# Substituting Interface Residues in a Binder for Dihydroneopterin Aldolase

The target was dihydroneopterin aldolase from *Colibacter massiliensis*.

Target sequence: MDEILITGLTFQGYHGCLPEERKAPQPFIIDLALRLDLSAAAATDDLTNTVDYDKVCLITAAVVEGIPRNLIETVASSVCDALLREFAPLASVAVTLHKPQAPVRRNFSDIAVHMERVRHE

Starting binder: QQQQEEEEEEEIRELQQMMRELAEAITEMLREYIIEHGIEPDPELDELYLEFIAILIKDAENPEEVMEQIEKMLEIAEEMFELMEELAQ

The predicted pose of the binder on its target:
Amino acid sequence: MDEILITGLTFQGYHGCLPEERKAPQPFIIDLALRLDLSAAAATDDLTNTVDYDKVCLITAAVVEGIPRNLIETVASSVCDALLREFAPLASVAVTLHKPQAPVRRNFSDIAVHMERVRHE
Amino acid sequence: QQQQEEEEEEEIRELQQMMRELAEAITEMLREYIIEHGIEPDPELDELYLEFIAILIKDAENPEEVMEQIEKMLEIAEEMFELMEELAQ
């Protein structure tokens, strides 16, 4: 299965369980792996045979910058669901959502969730 | 003819940009309302929001189609705020 990879989409959001996280935004970084068959697009050189990654970025931004969530698992799941809903050619979506400024009482370089959704028939 | 087609394409792009800016403003209002009133997760609100953002990626062949998309977006926004008012009670 071929992939379209979009890496390092950066947003400011209000996701988290602490009241402070709802009052001031913090960075969230999204990596996407979109799985689909790209053979027809490659053969025809035709945009209509692939998924428009500008539109993918618009949907992803709207989800991440929209309804605040307690858990980044919920945000990642929402991104997967929205992309599968709007882009019929996708067989699956994998999302890695990074929350580098998570309010954890330990030193760390990054905290991220990785989630995959496969289209059901 | 060719100049008219170029002017129409420019109008479509301008309207789509206005629609994106409007959607961004509505999303900020929705987020602020949720935070202010402590709105709990709701599947109906989630579904409406998905319908709302799906409009942002629709194609348009003429300016009238973009205006219809904007009108639909505003209808969904009204439904979301009515639902949020009920949820806040």

Every structure and binding effect described here is a model prediction, not an experimental finding.

## I35Q with A54K

The first candidate carried two substitutions in the binder. I35, in helix 1, packed against the target's Y14, R22 and P68. A54, in helix 2, made only slight contact with the target's I59 and E86.

Engagement of the target by the I35Q/A54K variant was predicted to wane sharply, so the starting design remained the best design so far. K54 gained a salt bridge with the target's E86, but Q35 kept only R22. The binder's R31 also lost its hydrogen bond to the target. A likely reason is that a polar amide replaced a greasy side chain at position 35, though the pair was not separated.

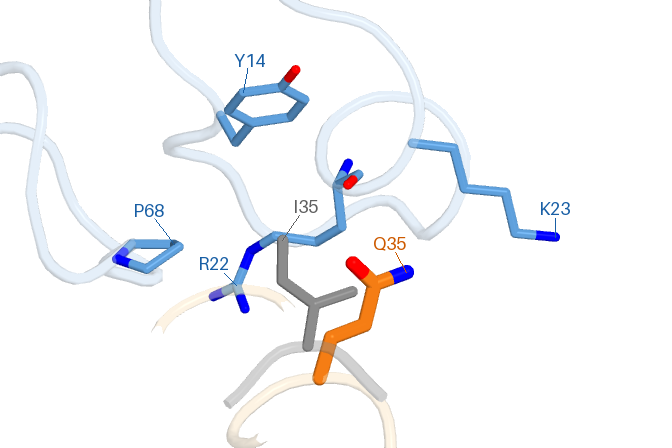
I35Q in close-up, with the old side chain in gray, the new one in orange and the target's Y14, R22, K23 and P68 in blue. In every panel, a dashed line is a polar contact in that particular model; some don't hold up in repeat predictions, and the text doesn't count them.

## I57V

I57 sits near the end of helix 2. Its side chain packed on the target's K55, L58, I59, E86 and F87, while its backbone hydrogen-bonded to K55.

The I57V variant showed essentially unchanged predicted binding to the target, and it was not carried forward. V57 kept the backbone hydrogen bond and packed on K55 and I59, but lost the other three contacts. Valine is smaller yet still hydrophobic, which may be why the trimming cost so little.

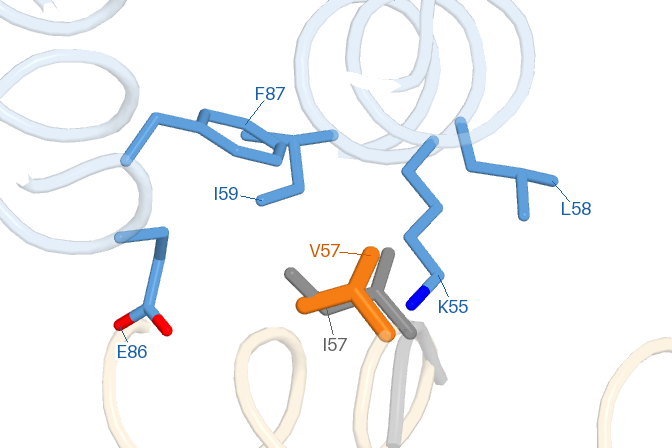
I57V in close-up, with the target's K55, L58, I59, E86 and F87.

## D46Q

D46, at the start of helix 2, formed a salt bridge with R69 in a target loop. Glutamine is longer and carries no charge.

Against the target, the D46Q form was modelled to perform worse than the best design so far, which stayed in place. Q46 still packed on R69 and hydrogen-bonded to it, but the salt bridge was gone. Elsewhere, the binder's I35 lost P68 and its L50 lost R85. The missing negative charge opposite an arginine probably contributed.

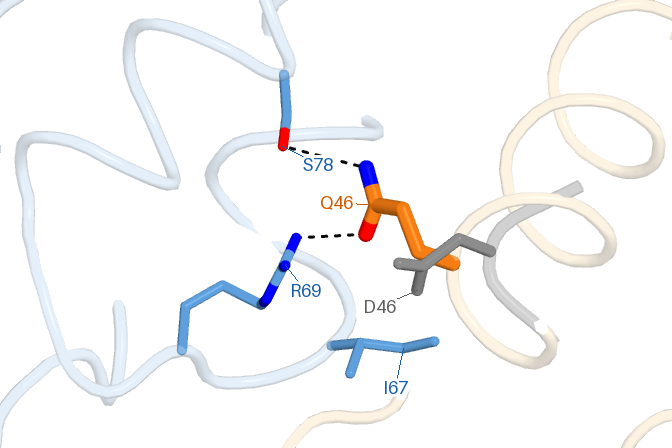
D46Q in close-up, with the target's I67, R69 and S78.

## R31F with I57Q

This candidate changed both helices. R31, in helix 1, packed on the target's Y14 and P68, and its side chain hydrogen-bonded to the backbone of E65. I57 made the hydrophobic contacts and backbone hydrogen bond described above.

Model output for R31F/I57Q: severely impaired predicted binding to the target. The starting design was retained. The model could not place either new side chain with confidence, so there were no contacts to compare. Phenylalanine cannot hydrogen-bond through its side chain, and glutamine is a polar replacement for a hydrophobic residue. Either change could have done the harm.

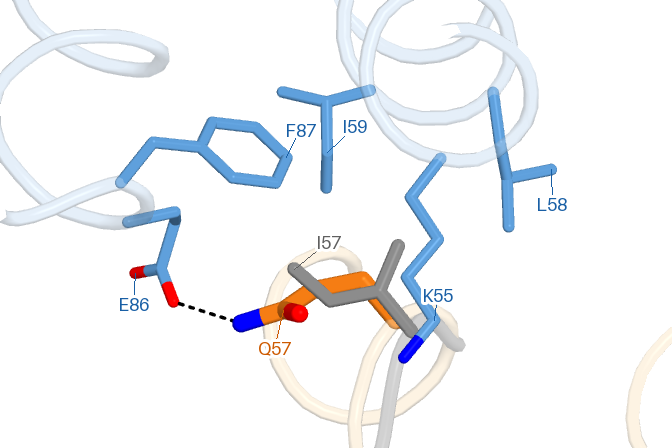
I57Q in close-up, with the target's K55, L58, I59, E86 and F87.

## I57V with K58A

Valine returned at position 57, this time with a second substitution. K58, in the loop just after helix 2, had no steady contact with the target.

Engagement of the target by the I57V/K58A variant was predicted to intensify, and both substitutions were carried forward in a new best design. V57 kept its backbone hydrogen bond to K55 and packed on K55, L58 and I59. A58 touched nothing steadily, while the binder's R20 gained packing on L58. I57V alone had made no real difference, so the gain depended on having K58A present. Removing a positive charge near the target's K55 may have eased repulsion, but K58A was not tested alone.

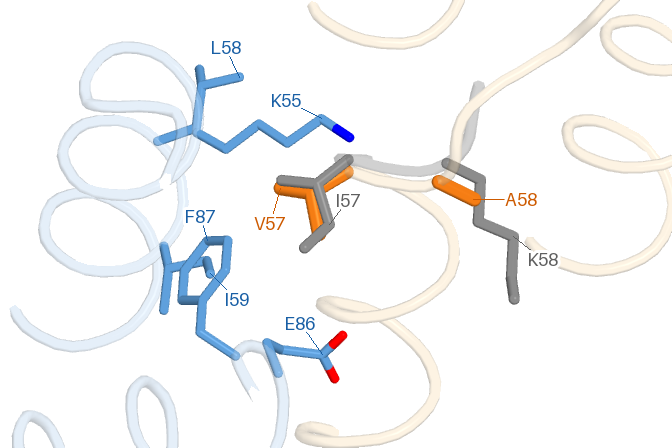
I57V and K58A in close-up, with the target's K55, L58, I59, E86 and F87.

## R31F

Here the phenylalanine was tried by itself in the new best design. R31 still packed on the target's Y14 and P68 and hydrogen-bonded to the backbone of E65.

The R31F variant showed strongly reduced predicted binding to the target, and the best design so far was kept. F31 made only a faint contact with G66. The binder's R20 also lost L58, and its I35 lost P68. An aromatic ring could not replace arginine's hydrogen bond, and here it did not preserve the packing either.

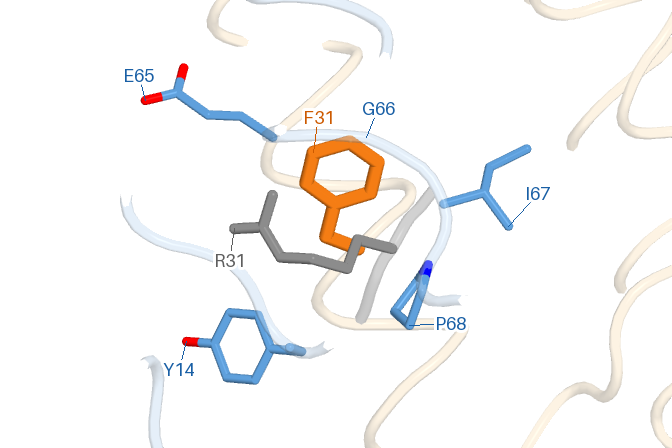
R31F in close-up, with the target's Y14, E65, G66, I67 and P68.

## D46E

D46 again paired with the target's R69. Glutamate keeps the negative charge but is one carbon longer.

Against the target, the D46E form was predicted to perform far worse than the best design so far, which did not change. Yet E46 kept the salt bridge with R69 and added a hydrogen bond to the target's S78. The contacts therefore do not explain the result. The extra length may fit poorly, but that is only a guess.

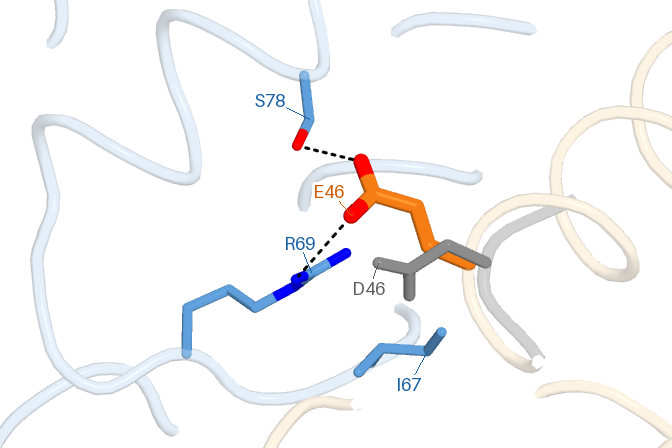
D46E in close-up, with the target's I67, R69 and S78.

## I53L

I53 lies on helix 2 and packed on the target's I59 and A62. Leucine has the same number of carbons, branched differently.

Model output for I53L: predicted binding to the target about the same. The substitution was not carried forward. L53 kept A62 but lost I59. Around it, the binder's R31 gained G66 and L56 gained L58, while Y49 lost G66 and V57 lost L58. Similar size and hydrophobicity probably explain why the swap was tolerated.

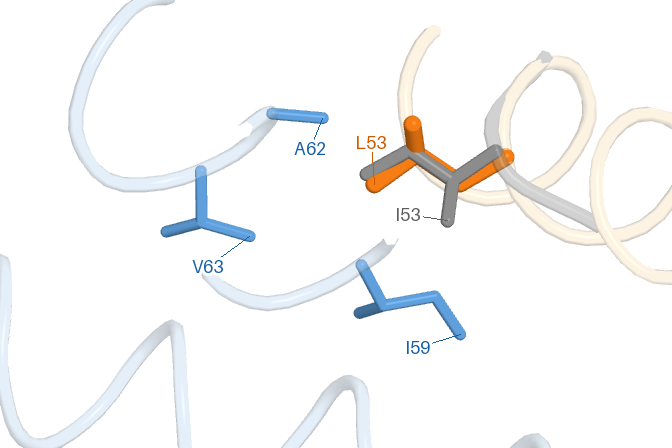
I53L in close-up, with the target's I59, A62 and V63.

## E47R

E47, in helix 2 beside D46, formed a salt bridge with the target's R85. Arginine reversed its charge.

Engagement of the target by the E47R variant was predicted to wane, leaving the best design so far unchanged. R47 made no steady contact with the target, and the binder's Y49 lost its packing on G66. Two positive side chains would be expected to repel each other, which fits the loss of this pairing.

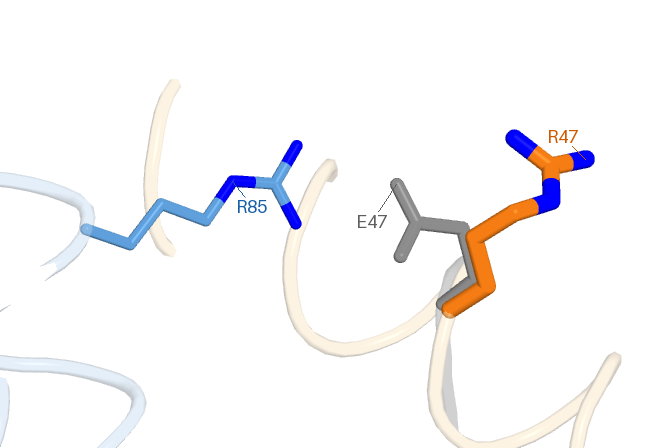
E47R in close-up, with the target's R85.

## R31L

Position 31 was revisited with leucine, which is hydrophobic but not aromatic. The arginine being replaced packed on the target's Y14 and P68 and hydrogen-bonded to the backbone of E65.

The R31L variant showed reduced predicted binding to the target, so R31 stayed. L31 kept the packing on both Y14 and P68 but could not make the hydrogen bond. The binder's I35 also lost P68, and Y49 lost G66. With the direct packing intact, the missing hydrogen bond is a plausible reason for the decline.

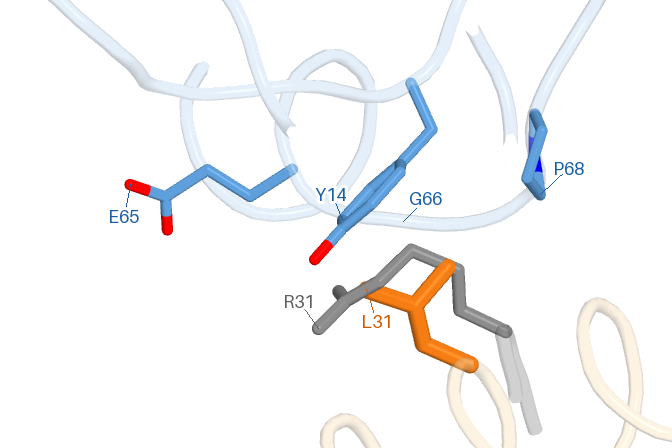
R31L in close-up, with the target's Y14, E65, G66 and P68.

## R31H with I35V

This candidate altered two neighbors on helix 1. R31 made the contacts just described, and I35 packed on the target's Y14, R22 and P68.

Against the target, the R31H/I35V form was modelled to perform far worse than the best design so far, and neither substitution was kept. H31 still packed on Y14 and P68 but lost the hydrogen bond to E65. V35 retained only R22. The smaller valine may have left part of the surface uncovered, but the two effects cannot be separated.

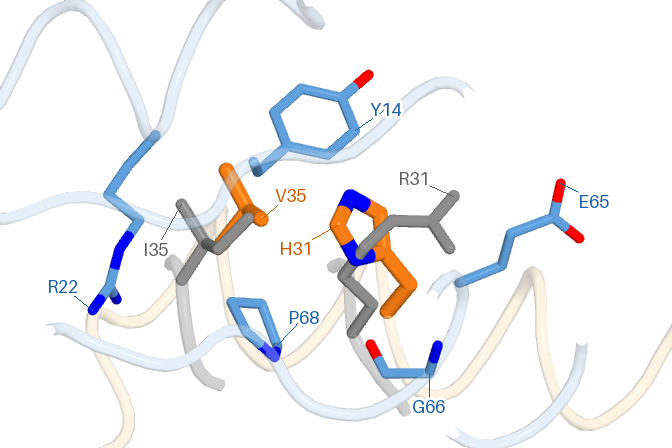
R31H and I35V in close-up, with the target's Y14, R22, E65, G66 and P68.

## I35M with L50V

I35 was paired this time with L50, a helix 2 residue that packed on the target's A82 and R85.

Model output for I35M/L50V: severely impaired predicted binding to the target. The best design so far stood. M35 touched only R22, and V50 only R85. The binder's T27 gained G66, but R31 lost its hydrogen bond to E65. Methionine is hydrophobic too, so greasiness alone did not preserve the contacts at position 35. Valine's smaller size may have mattered at position 50.

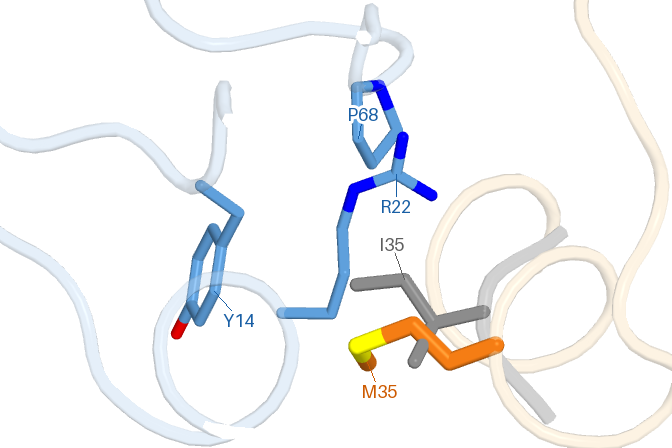
I35M in close-up, with the target's Y14, R22 and P68.

## I35E with V57D

Both substitutions put an acid where a hydrophobic side chain had been. I35 packed on the target's Y14, R22 and P68. V57 packed on K55, L58 and I59, and its backbone hydrogen-bonded to K55.

Engagement of the target by the I35E/V57D variant was predicted to wane sharply, and the best design so far was retained. Neither new side chain could be placed confidently. Charged groups are costly to bury against hydrophobic surface, a likely factor at one or both positions.

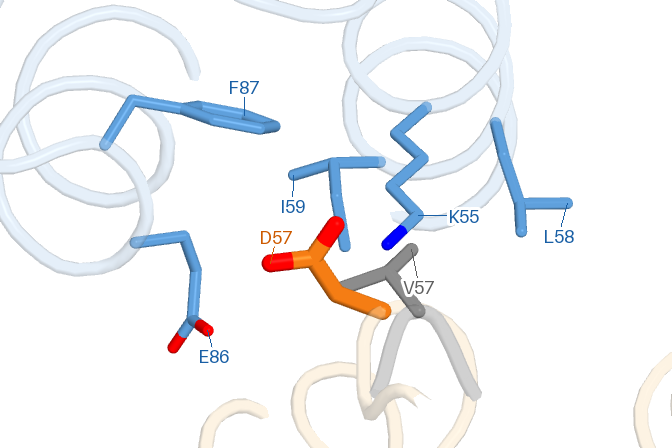
V57D in close-up, with the target's K55, L58, I59, E86 and F87.

## L45A

L45, near the start of helix 2, made only a light contact with the target's I67. Alanine removes most of its side chain.

The L45A variant showed essentially unchanged predicted binding to the target, and L45 was kept. A45 had no steady contact with the target. Little had been touching there, so there was probably little to lose.

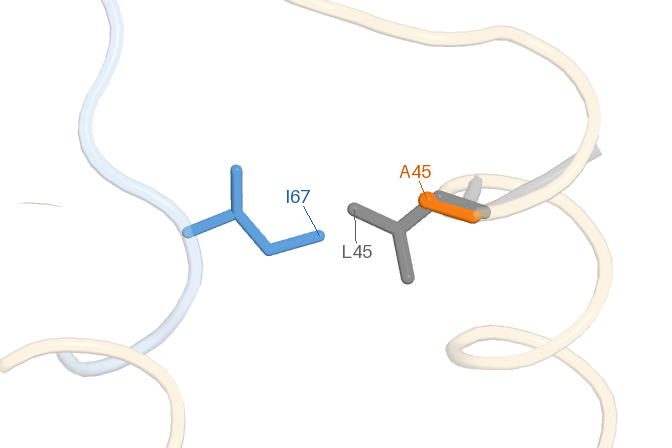
L45A in close-up, with the target's I67.

## R20M with Y49N

R20, in helix 1, formed a salt bridge with the target's D54 and packed on L58. Y49, in helix 2, packed on A62, G66 and I67, and its side chain hydrogen-bonded to the backbone of A62.

Against the target, the R20M/Y49N form was predicted to perform worse than the best design so far, which remained in place. M20 only grazed L58, and N49 packed on I67 alone. The candidate lost a salt bridge, a hydrogen bond and aromatic packing together, so the cause cannot be narrowed to one position.

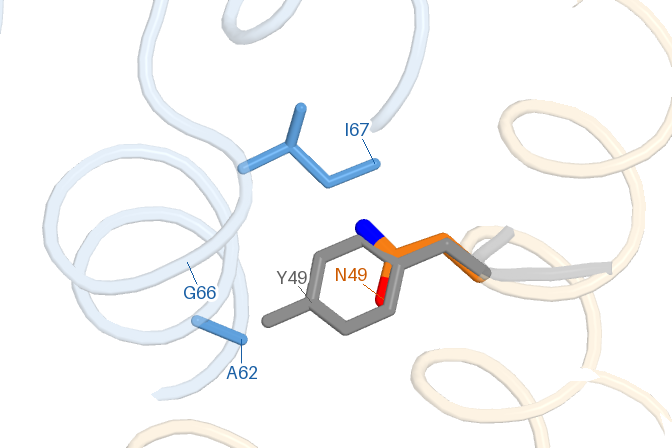
Y49N in close-up, with the target's A62, G66 and I67.

## T27I

T27, on helix 1, made slight contact with the target's E65 and G66. Isoleucine is larger and fully hydrophobic.

Model output for T27I: improved predicted binding to the target. The substitution was carried forward in a new best design. I27 packed on A62, although the binder's Y49 lost its contact with G66. Added hydrophobic contact with an alanine is the likeliest reason for the gain.

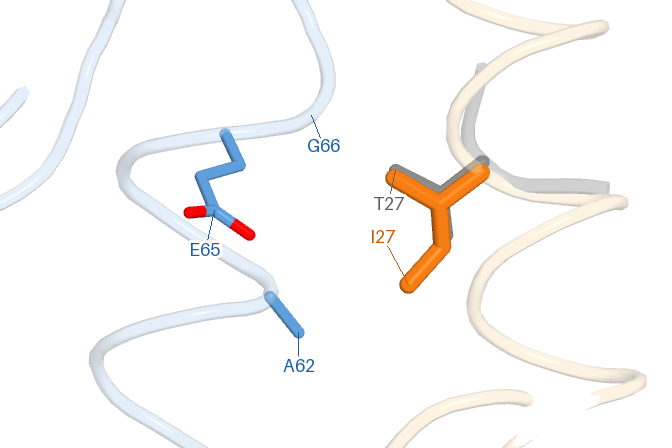
T27I in close-up, with the target's A62, E65 and G66.

## The overall best design

The best design overall combined I57V, K58A and T27I, and was predicted to bind far better than the starting design.

Best binder: QQQQEEEEEEEIRELQQMMRELAEAIIEMLREYIIEHGIEPDPELDELYLEFIAILVADAENPEEVMEQIEKMLEIAEEMFELMEELAQ

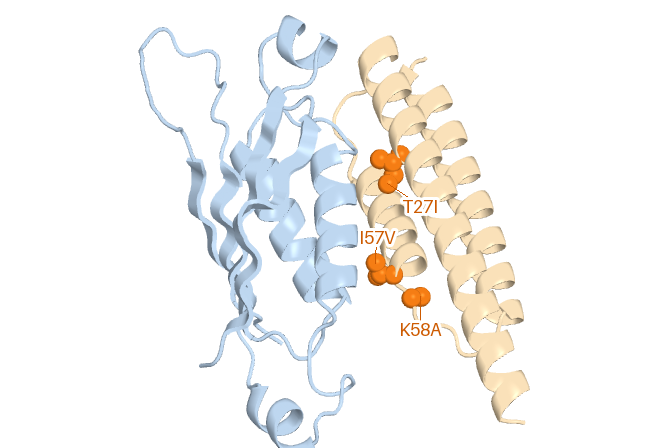
The whole complex, with the target in pale blue, the binder in pale orange and the side chains that differ from the start as orange spheres.

## What this target wants from a binder

The predictions favor a hydrophobic center bordered by well-matched polar contacts. At position 35, isoleucine covered the target's Y14, R22 and P68. Glutamine, valine, methionine and glutamate all accompanied large predicted losses, though always alongside another substitution. Position 57 accepted valine, whereas glutamine and aspartate appeared only in failing pairs. Isoleucine at 27 helped by packing on A62, and position 53 tolerated leucine.

Arginine suited position 31 because it combined packing with a hydrogen bond to the backbone of E65. Phenylalanine and leucine were each predicted to weaken binding, and histidine did no better in a pair. Tyrosine at 49 and arginine at 20 also made polar contacts worth keeping, though they were tested only together.

Charge should complement the target's arginines: glutamate at 47 faced R85, and aspartate at 46 faced R69. Position 46 appeared sensitive to more than charge, since glutamate also fared badly. Near K55, the predictions favor avoiding a spare positive charge at position 58, though that rests on one paired substitution. Position 45 appeared free to vary, at least to alanine.